Side-chain choices for a nanobody against a CheY-like protein

How can a nanobody cover the nonpolar parts of a surface of strands and loops while giving partners to the polar groups it takes out of water? That is the problem at this site on a CheY-like chemotaxis protein from Alphaproteobacteria. All structures and outcomes here are computed, and binding has not been measured.

Target sequence: MNALTQLAARSRVTVIDDDADGRDDLMDQLRDCDFEPSAVIGHFGQDIDRLLGEVTAQAPDFVICDHKLQPQNMASFHGLEVVRRLVEAKTAAMLLTMYQSTDRLELRAHRHVVPIIMGRDAFDPDYLGTYANVCFREIAEDPVDERRPHRTLIRVDWIDAATQNIDAVVTHWSPDHAVTLPRSCIQPSILPKLTPGSYLLGDVNIGAKSEDDLFFTNVNELVDPQSIHDLA

Starting nanobody: QVQLQESGGGLVQPGGSLRLSCAASGSTSSIDFMGWYRQDPGKGRELVALIDSDLERFYAGSVKGRFTISRDNAKNTVYLEMSSLKPEDTAVYYCNANMATRGGPPQHFWGQGTQVTVSS

Folding the sequences together gives this model.
Amino acid sequence: MNALTQLAARSRVTVIDDDADGRDDLMDQLRDCDFEPSAVIGHFGQDIDRLLGEVTAQAPDFVICDHKLQPQNMASFHGLEVVRRLVEAKTAAMLLTMYQSTDRLELRAHRHVVPIIMGRDAFDPDYLGTYANVCFREIAEDPVDERRPHRTLIRVDWIDAATQNIDAVVTHWSPDHAVTLPRSCIQPSILPKLTPGSYLLGDVNIGAKSEDDLFFTNVNELVDPQSIHDLA
Amino acid sequence: QVQLQESGGGLVQPGGSLRLSCAASGSTSSIDFMGWYRQDPGKGRELVALIDSDLERFYAGSVKGRFTISRDNAKNTVYLEMSSLKPEDTAVYYCNANMATRGGPPQHFWGQGTQVTVSS
């Protein structure tokens, strides 16, 4: 069976959003762009498998899922988990959120399994084909360059005493721009060994265009610098 | 823009030595870090060695003590001296450079790669 490699006119788009007004607006925008939207409606509680079954029954070409599904009592789980499960099952899906900047650390910890996350105010249905292509490439195990991880150097600049989150520089991404790395991204056995000035190796998508698109996996090796002065 | 040209790869016996070169051309005054990555088929690239603008050097644990990175700022060229080569060093070796961005999008550049094969 060939994987879907592009989004065409009349493609089926499942929308998952507990807010009826926001959902209806999005579906109207998708119809205006010549797509075929359908909604998932109902109360699922903790039953993510039943929600995923209803999505699958619609046979979607692409899924758009809002992150917050609790305010109108659709589900007790977040859209992040829905999208992760769909992509794992080879269904192209994206996450919309009103709170990307306020949820930065949580989203960063999971960014590696969600091919595309957007602020709802930045979403443009004219570019849905572009968003979907990122997902199709990832499902085909041929990610776009911006999502391709490379094992690279991470410098620890500061460690928050309360949270153990670190401010780090990914040298081959941006040598002058620190990002906060949640402690959950770092292998637990190396956490006690870290001090400001430590260097780590991890898998990072250094082609990312912004810090919100960075992800970290396999952050599991300490390295030591060797000064040129030590060799003179 | 910056272009990177690698050279020096080849076939060598275990225990042998090779020297890789990477020459940078174009808008090179903004280059901050240069380094070498390597890639096995079907995997992402991994850092082998890095040299920063202050000539501080960093090595992956698997190559420390066997490989030496150096930089000739007058020629905008970085070198990787590889000794005591092992079959597990077999890979395509890529040069990478990144630019100081001054608040703009991050920019980095890759060379085309040079094959190193360690085999008896």

Numbering is sequential along each chain and follows no antibody scheme. Each variant is made from, and compared with, the working design, meaning the best so far.

1. What does D32E do in CDR1? Prediction: the effect is positive. Binder position 32 rests against target P175 with either acid. Elsewhere, binder F58 gains contact with target I228, and binder K64 hydrogen-bonds to the backbone of target Q226, while binder E46, L55 and E56 lose packing contacts. The longer side chain may let the nanobody settle differently. D32E enters the working design.

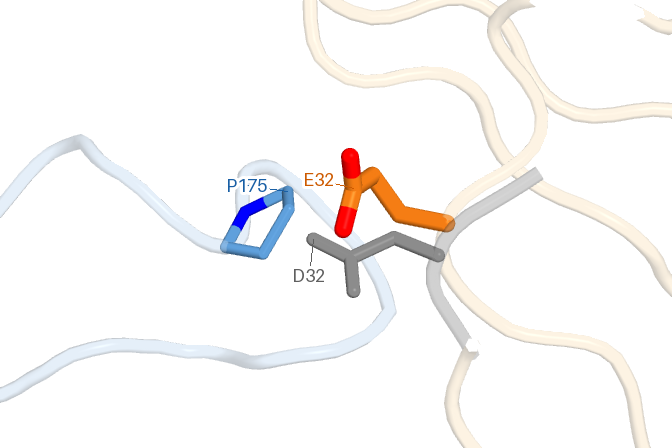
D32E beside target P175, with the old side chain gray, the new one orange and target residues blue. Throughout, dashed lines are the polar contacts of just the one model drawn; the text follows the consensus of the predictions, so the two can differ.

2. How does L55G in CDR2 fare? Prediction: it has a positive effect. Neither leucine nor glycine makes a lasting contact here, though binder N98 moves its hydrogen bond from the backbone of target T171 to that of W173. Glycine may ease the turn of the loop, but the contacts do not establish a cause. The working design becomes D32E/L55G.

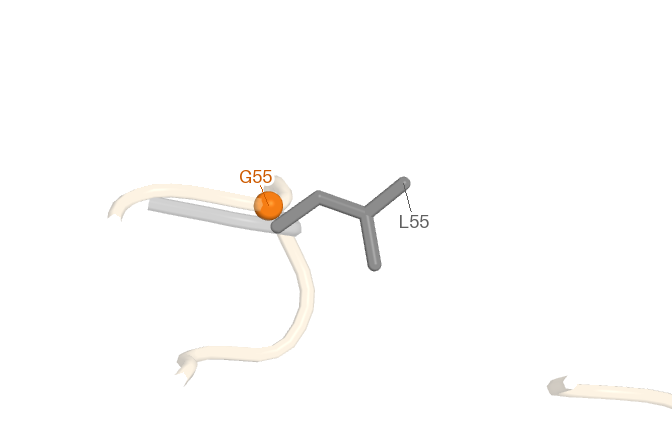
L55G, with no target residue near enough to be drawn.

3. What follows from R102G in CDR3? Prediction: the effect is about neutral. The arginine has no regular partner, whereas the glycine backbone hydrogen-bonds to target D176. Binder N98 also switches back to target T171. An added hydrogen bond need not bring a net gain, and the working design keeps R102.

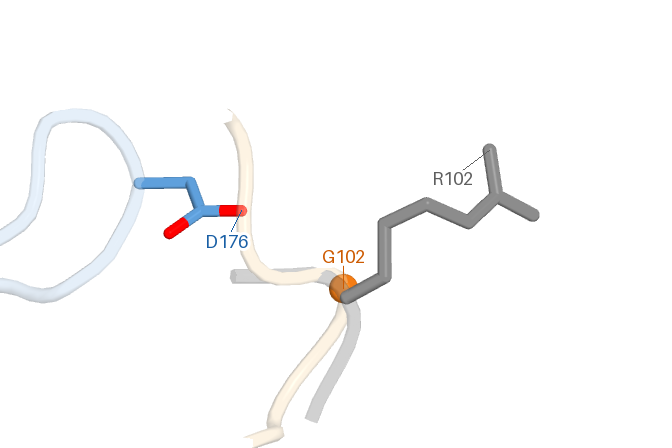
R102G with target D176.

4. What happens with Y59L/P105L/H108Y, across CDR2 and CDR3? Prediction: the combined effect is negative. Binder position 59 keeps its backbone hydrogen bond to target S227 but loses contact with target L231. Binder position 105 only grazes target K209 with either residue. Binder Y108 still lies against target I206 and G207, but trades histidine's hydrogen bond to the I206 backbone for one to target D145. Either loss could matter, and no single substitution can be blamed. None is kept.

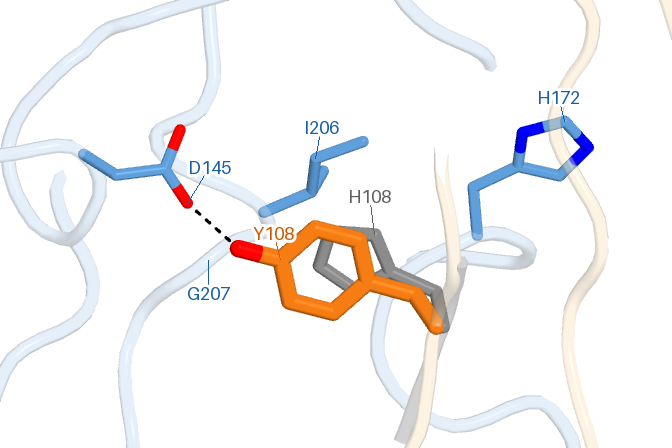
H108Y among target D145, H172, I206 and G207.

5. How does the design respond to P106A in CDR3? Prediction: the effect comes out negative. Proline sits against target W173 and S174. Alanine, which has the backbone NH that proline lacks, instead forms a main-chain hydrogen bond with W173. Meanwhile, binder N98 loses its own bond to W173, and binder E32 leaves target P175. These losses may outweigh the new bond, and the working design is unchanged.

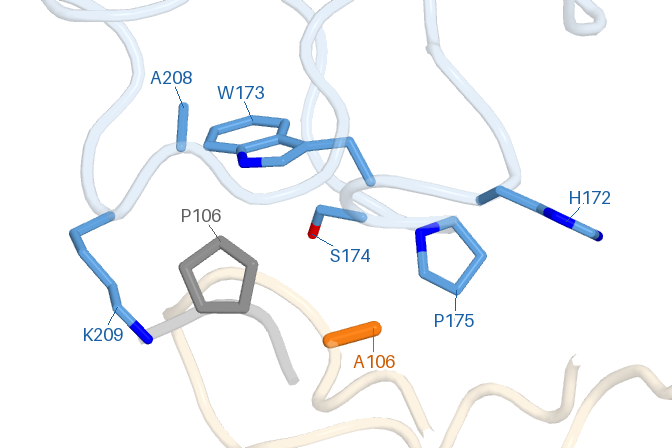
P106A with target H172, W173, S174, P175, A208 and K209.

6. What is the effect of E32T in CDR1? Prediction: it is negative. The short, branched threonine only brushes target P175, where glutamate makes steady contact. In the framework, binder R45 also loses a backbone hydrogen bond to target H150. Since glutamate outperforms both aspartate and threonine, length may be what helps at this position. E32 stays.

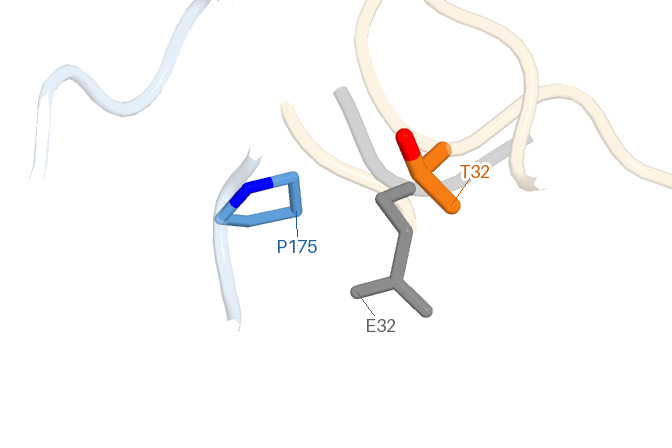
E32T beside target P175.

7. What does F33L/F58I/N96T do, with a substitution in each CDR? Prediction: together they have a negative effect. Binder F33 lies against target T171 and P175, whereas leucine scarcely reaches T171. Binder I58 keeps target L153 and V223 but exchanges L201 and I228 for Y199 and P225. Binder T96 gains a hydrogen bond to target H172, yet binder Y37 and L50 lose their contacts with that histidine. Smaller side chains may fill the interface less well, though their separate effects are unknown. The variant is dropped.

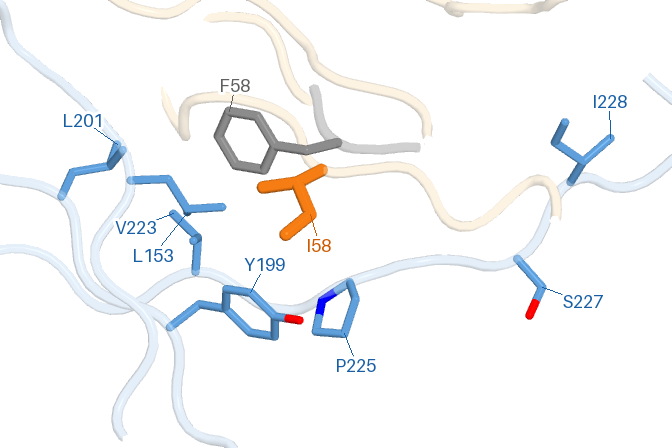
F58I among target L153, Y199, L201, V223, P225 and I228.

8. How does N98Y in CDR3 turn out? Prediction: the effect is strongly negative. Binder N98 fits against target H172 and P175 and hydrogen-bonds to the backbone of target W173. With tyrosine, the nanobody cannot be placed reliably, so there are no new contacts to interpret. The large ring probably cannot reproduce the small amide's fit and bonding. N98 is retained.

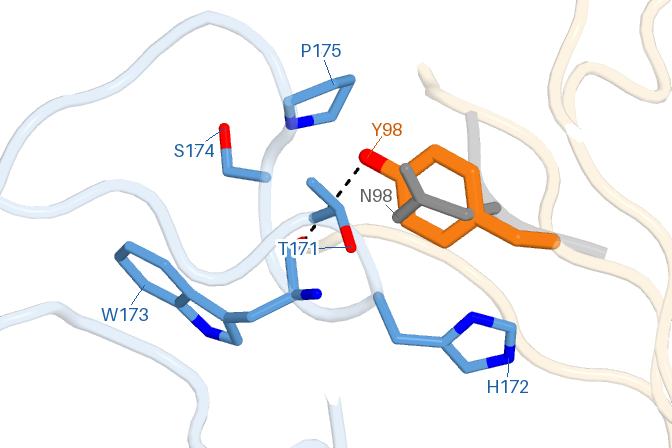
N98Y with target T171, H172, W173, S174 and P175.

9. What about N98V? Prediction: this too is strongly negative, and no dependable binding arrangement emerges. Valine is close to asparagine in size, but it branches early and its side chain cannot hydrogen-bond to the target backbone. Excess bulk alone therefore seems an unlikely explanation for this position's sensitivity. Valine is not adopted.

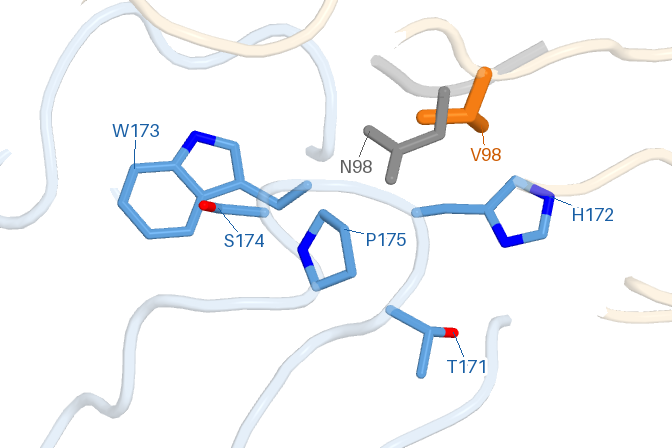
N98V beside the target segment from T171 to P175.

10. What does N98A do? Prediction: it has a large negative effect, leaving the nanobody's placement uncertain. Alanine should be too small to clash, but it removes the amide that bonds to the backbone of target W173. Taken together, the three replacements suggest that this position needs a compact hydrogen-bonding side chain. The working design keeps asparagine.

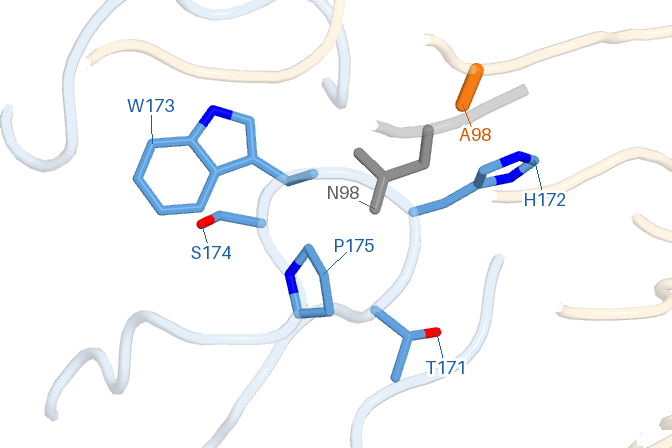
N98A with target residues T171 through P175.

11. What comes of R57Q in CDR2? Prediction: a negative effect. Binder R57 skims target S227, I228, H229, L231 and A232 at the end of the chain. Glutamine settles against target Q226 and I228 and makes a main-chain hydrogen bond with Q226. These firmer contacts do not explain the result, although losing a positive charge near an acidic tail might contribute. R57 remains.

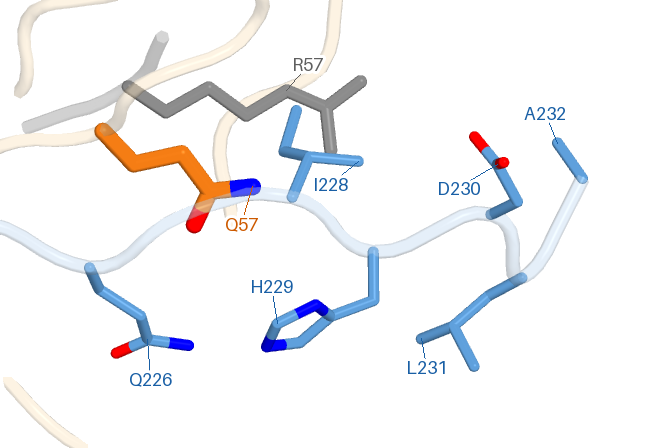
R57Q with target Q226, I228, H229, D230, L231 and A232.

12. How does F33L/G35I/Q107M fare, across CDR1 and CDR3? Prediction: the effect is strongly negative, with no trustworthy model of the complex. In the working design, binder F33 meets target T171 and P175, while binder G35 and Q107 lightly touch target H172 and W173, respectively. Isoleucine could crowd the space beside H172, and leucine gives up an aromatic face. F33L also appears in variant 7, but never alone, so its share is unclear. All three are discarded.

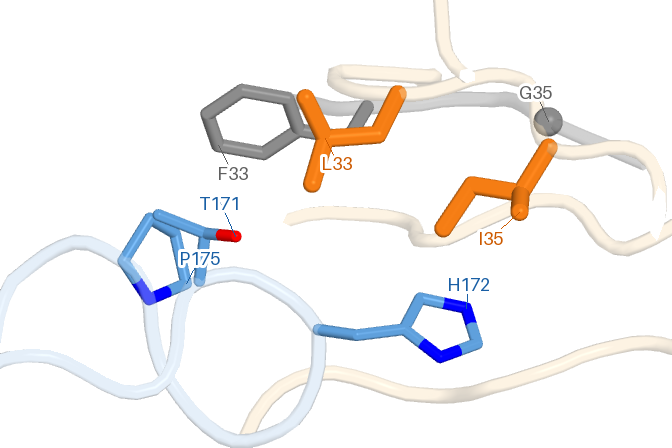
F33L and G35I with target T171, H172 and P175.

13. What happens with P106H in CDR3? Prediction: a large negative effect follows. Proline lies against target W173 and S174, whereas the histidine variant finds no convincing placement. Both alanine and histidine remove proline's constraint on the loop, and histidine's greater bulk may explain why it fares worse. The substitution is not carried forward.

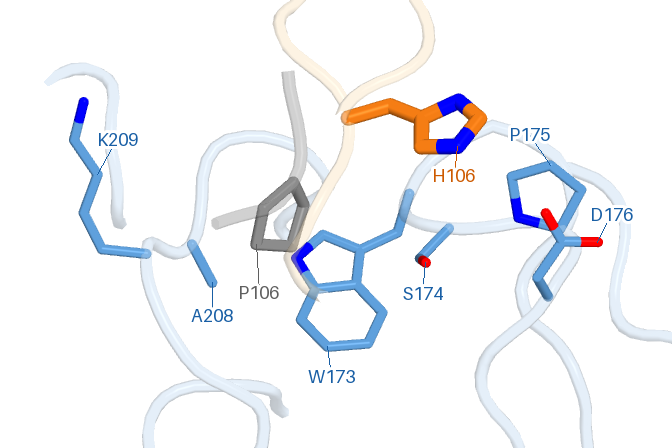
P106H with target W173, S174, P175, D176, A208 and K209.

14. What is the result of Y59W in CDR2? Prediction: strongly negative. Binder Y59 pairs its backbone with that of target S227 and leans on target L231. With tryptophan, the geometry of the complex is unresolved. The larger ring may not fit beside the target's tail, although size would not explain any cost of the leucine in variant 4. Y59 is kept.

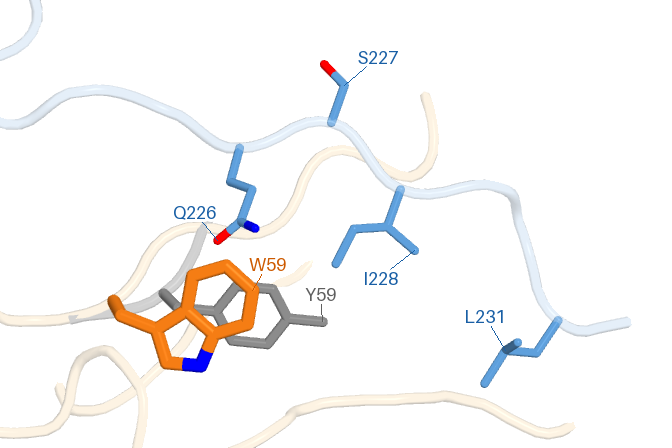
Y59W with target Q226, S227, I228 and L231.

15. What does E56R/P106A/H108N do, across CDR2 and CDR3? Prediction: the effect is strongly positive. Binder E56 hardly reaches target I228, whereas R56 hydrogen-bonds to target Y199 and lies against it and target P225. Binder A106 replaces proline's contacts on target W173 and S174 with packing on H172 and W173 and a main-chain bond to W173. Binder N108 bonds to the backbone of target H172, where histidine bonds to that of target I206. Binder F33, L47 and L50 gain contact with target L153, while binder E32 and F33 leave target P175, suggesting that the nanobody reseats itself. P106A alone is negative, so the gain appears to need at least one of its companions. All three join the working design.

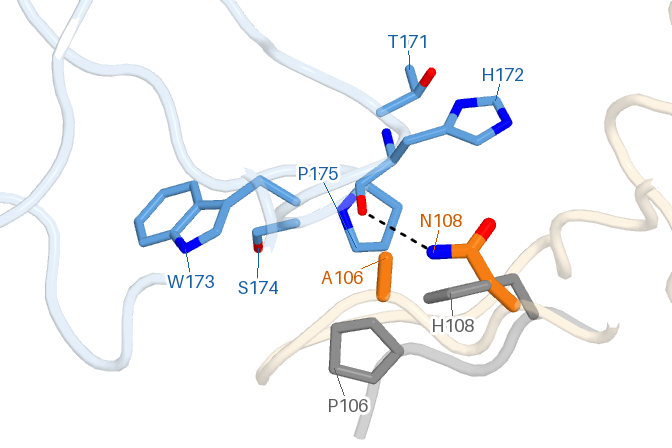
P106A and H108N on superimposed binders, with target T171, H172, W173, S174 and P175.

16. How does F58E in CDR2 turn out? Prediction: its effect is strongly negative. Binder F58 covers target L153, Y199, V223 and P225, and the glutamate variant yields no reliable complex. Burying a carboxylate on this largely nonpolar patch would probably strip away its water without supplying a countercharge. F58 stays.

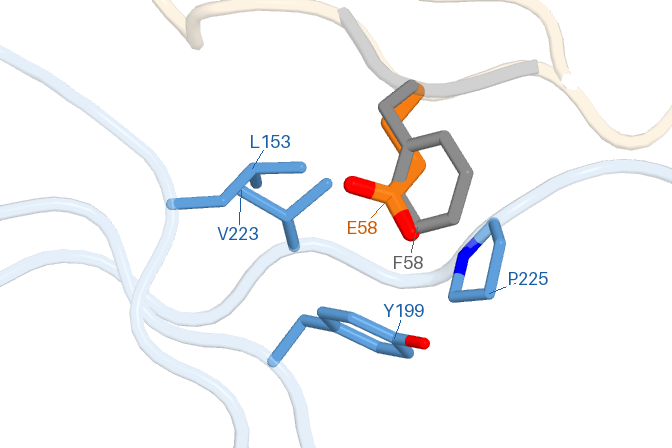
F58E on superimposed binders, with target L153, Y199, V223 and P225.

The best design overall is D32E/L55G/E56R/P106A/H108N. Its predicted improvement over the start is large, and its interface is modelled with confidence.

Final nanobody: QVQLQESGGGLVQPGGSLRLSCAASGSTSSIEFMGWYRQDPGKGRELVALIDSDGRRFYAGSVKGRFTISRDNAKNTVYLEMSSLKPEDTAVYYCNANMATRGGPAQNFWGQGTQVTVSS

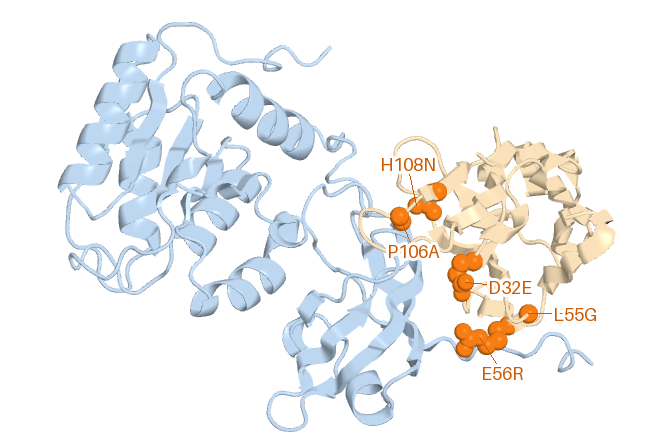
The whole final complex, with the target pale blue, the binder pale orange and side chains that differ from the start as orange spheres.

What does this target want from a binder? The predictions favor nonpolar cover for target L153, supplied by binder F33, L47, L50 and the aromatic F58. Around target H172 they favor hydrogen-bonding side chains: binder Y37, N96 and the compact amide of N98. The backbones of binder R45 and L47 also pair with target R151, though these framework positions are not varied.

Toward the target's tail, the predictions favor binder G55, R57 and Y59. They favor a long R56, a small A106 and a polar N108 as a set. Binder E32 helps in the earlier designs, although its contact is absent from the final one. They disfavor a negative charge at binder position 58, tryptophan at 59, histidine or an unaccompanied alanine at 106, and replacement of the N98 amide with an aromatic or nonpolar side chain.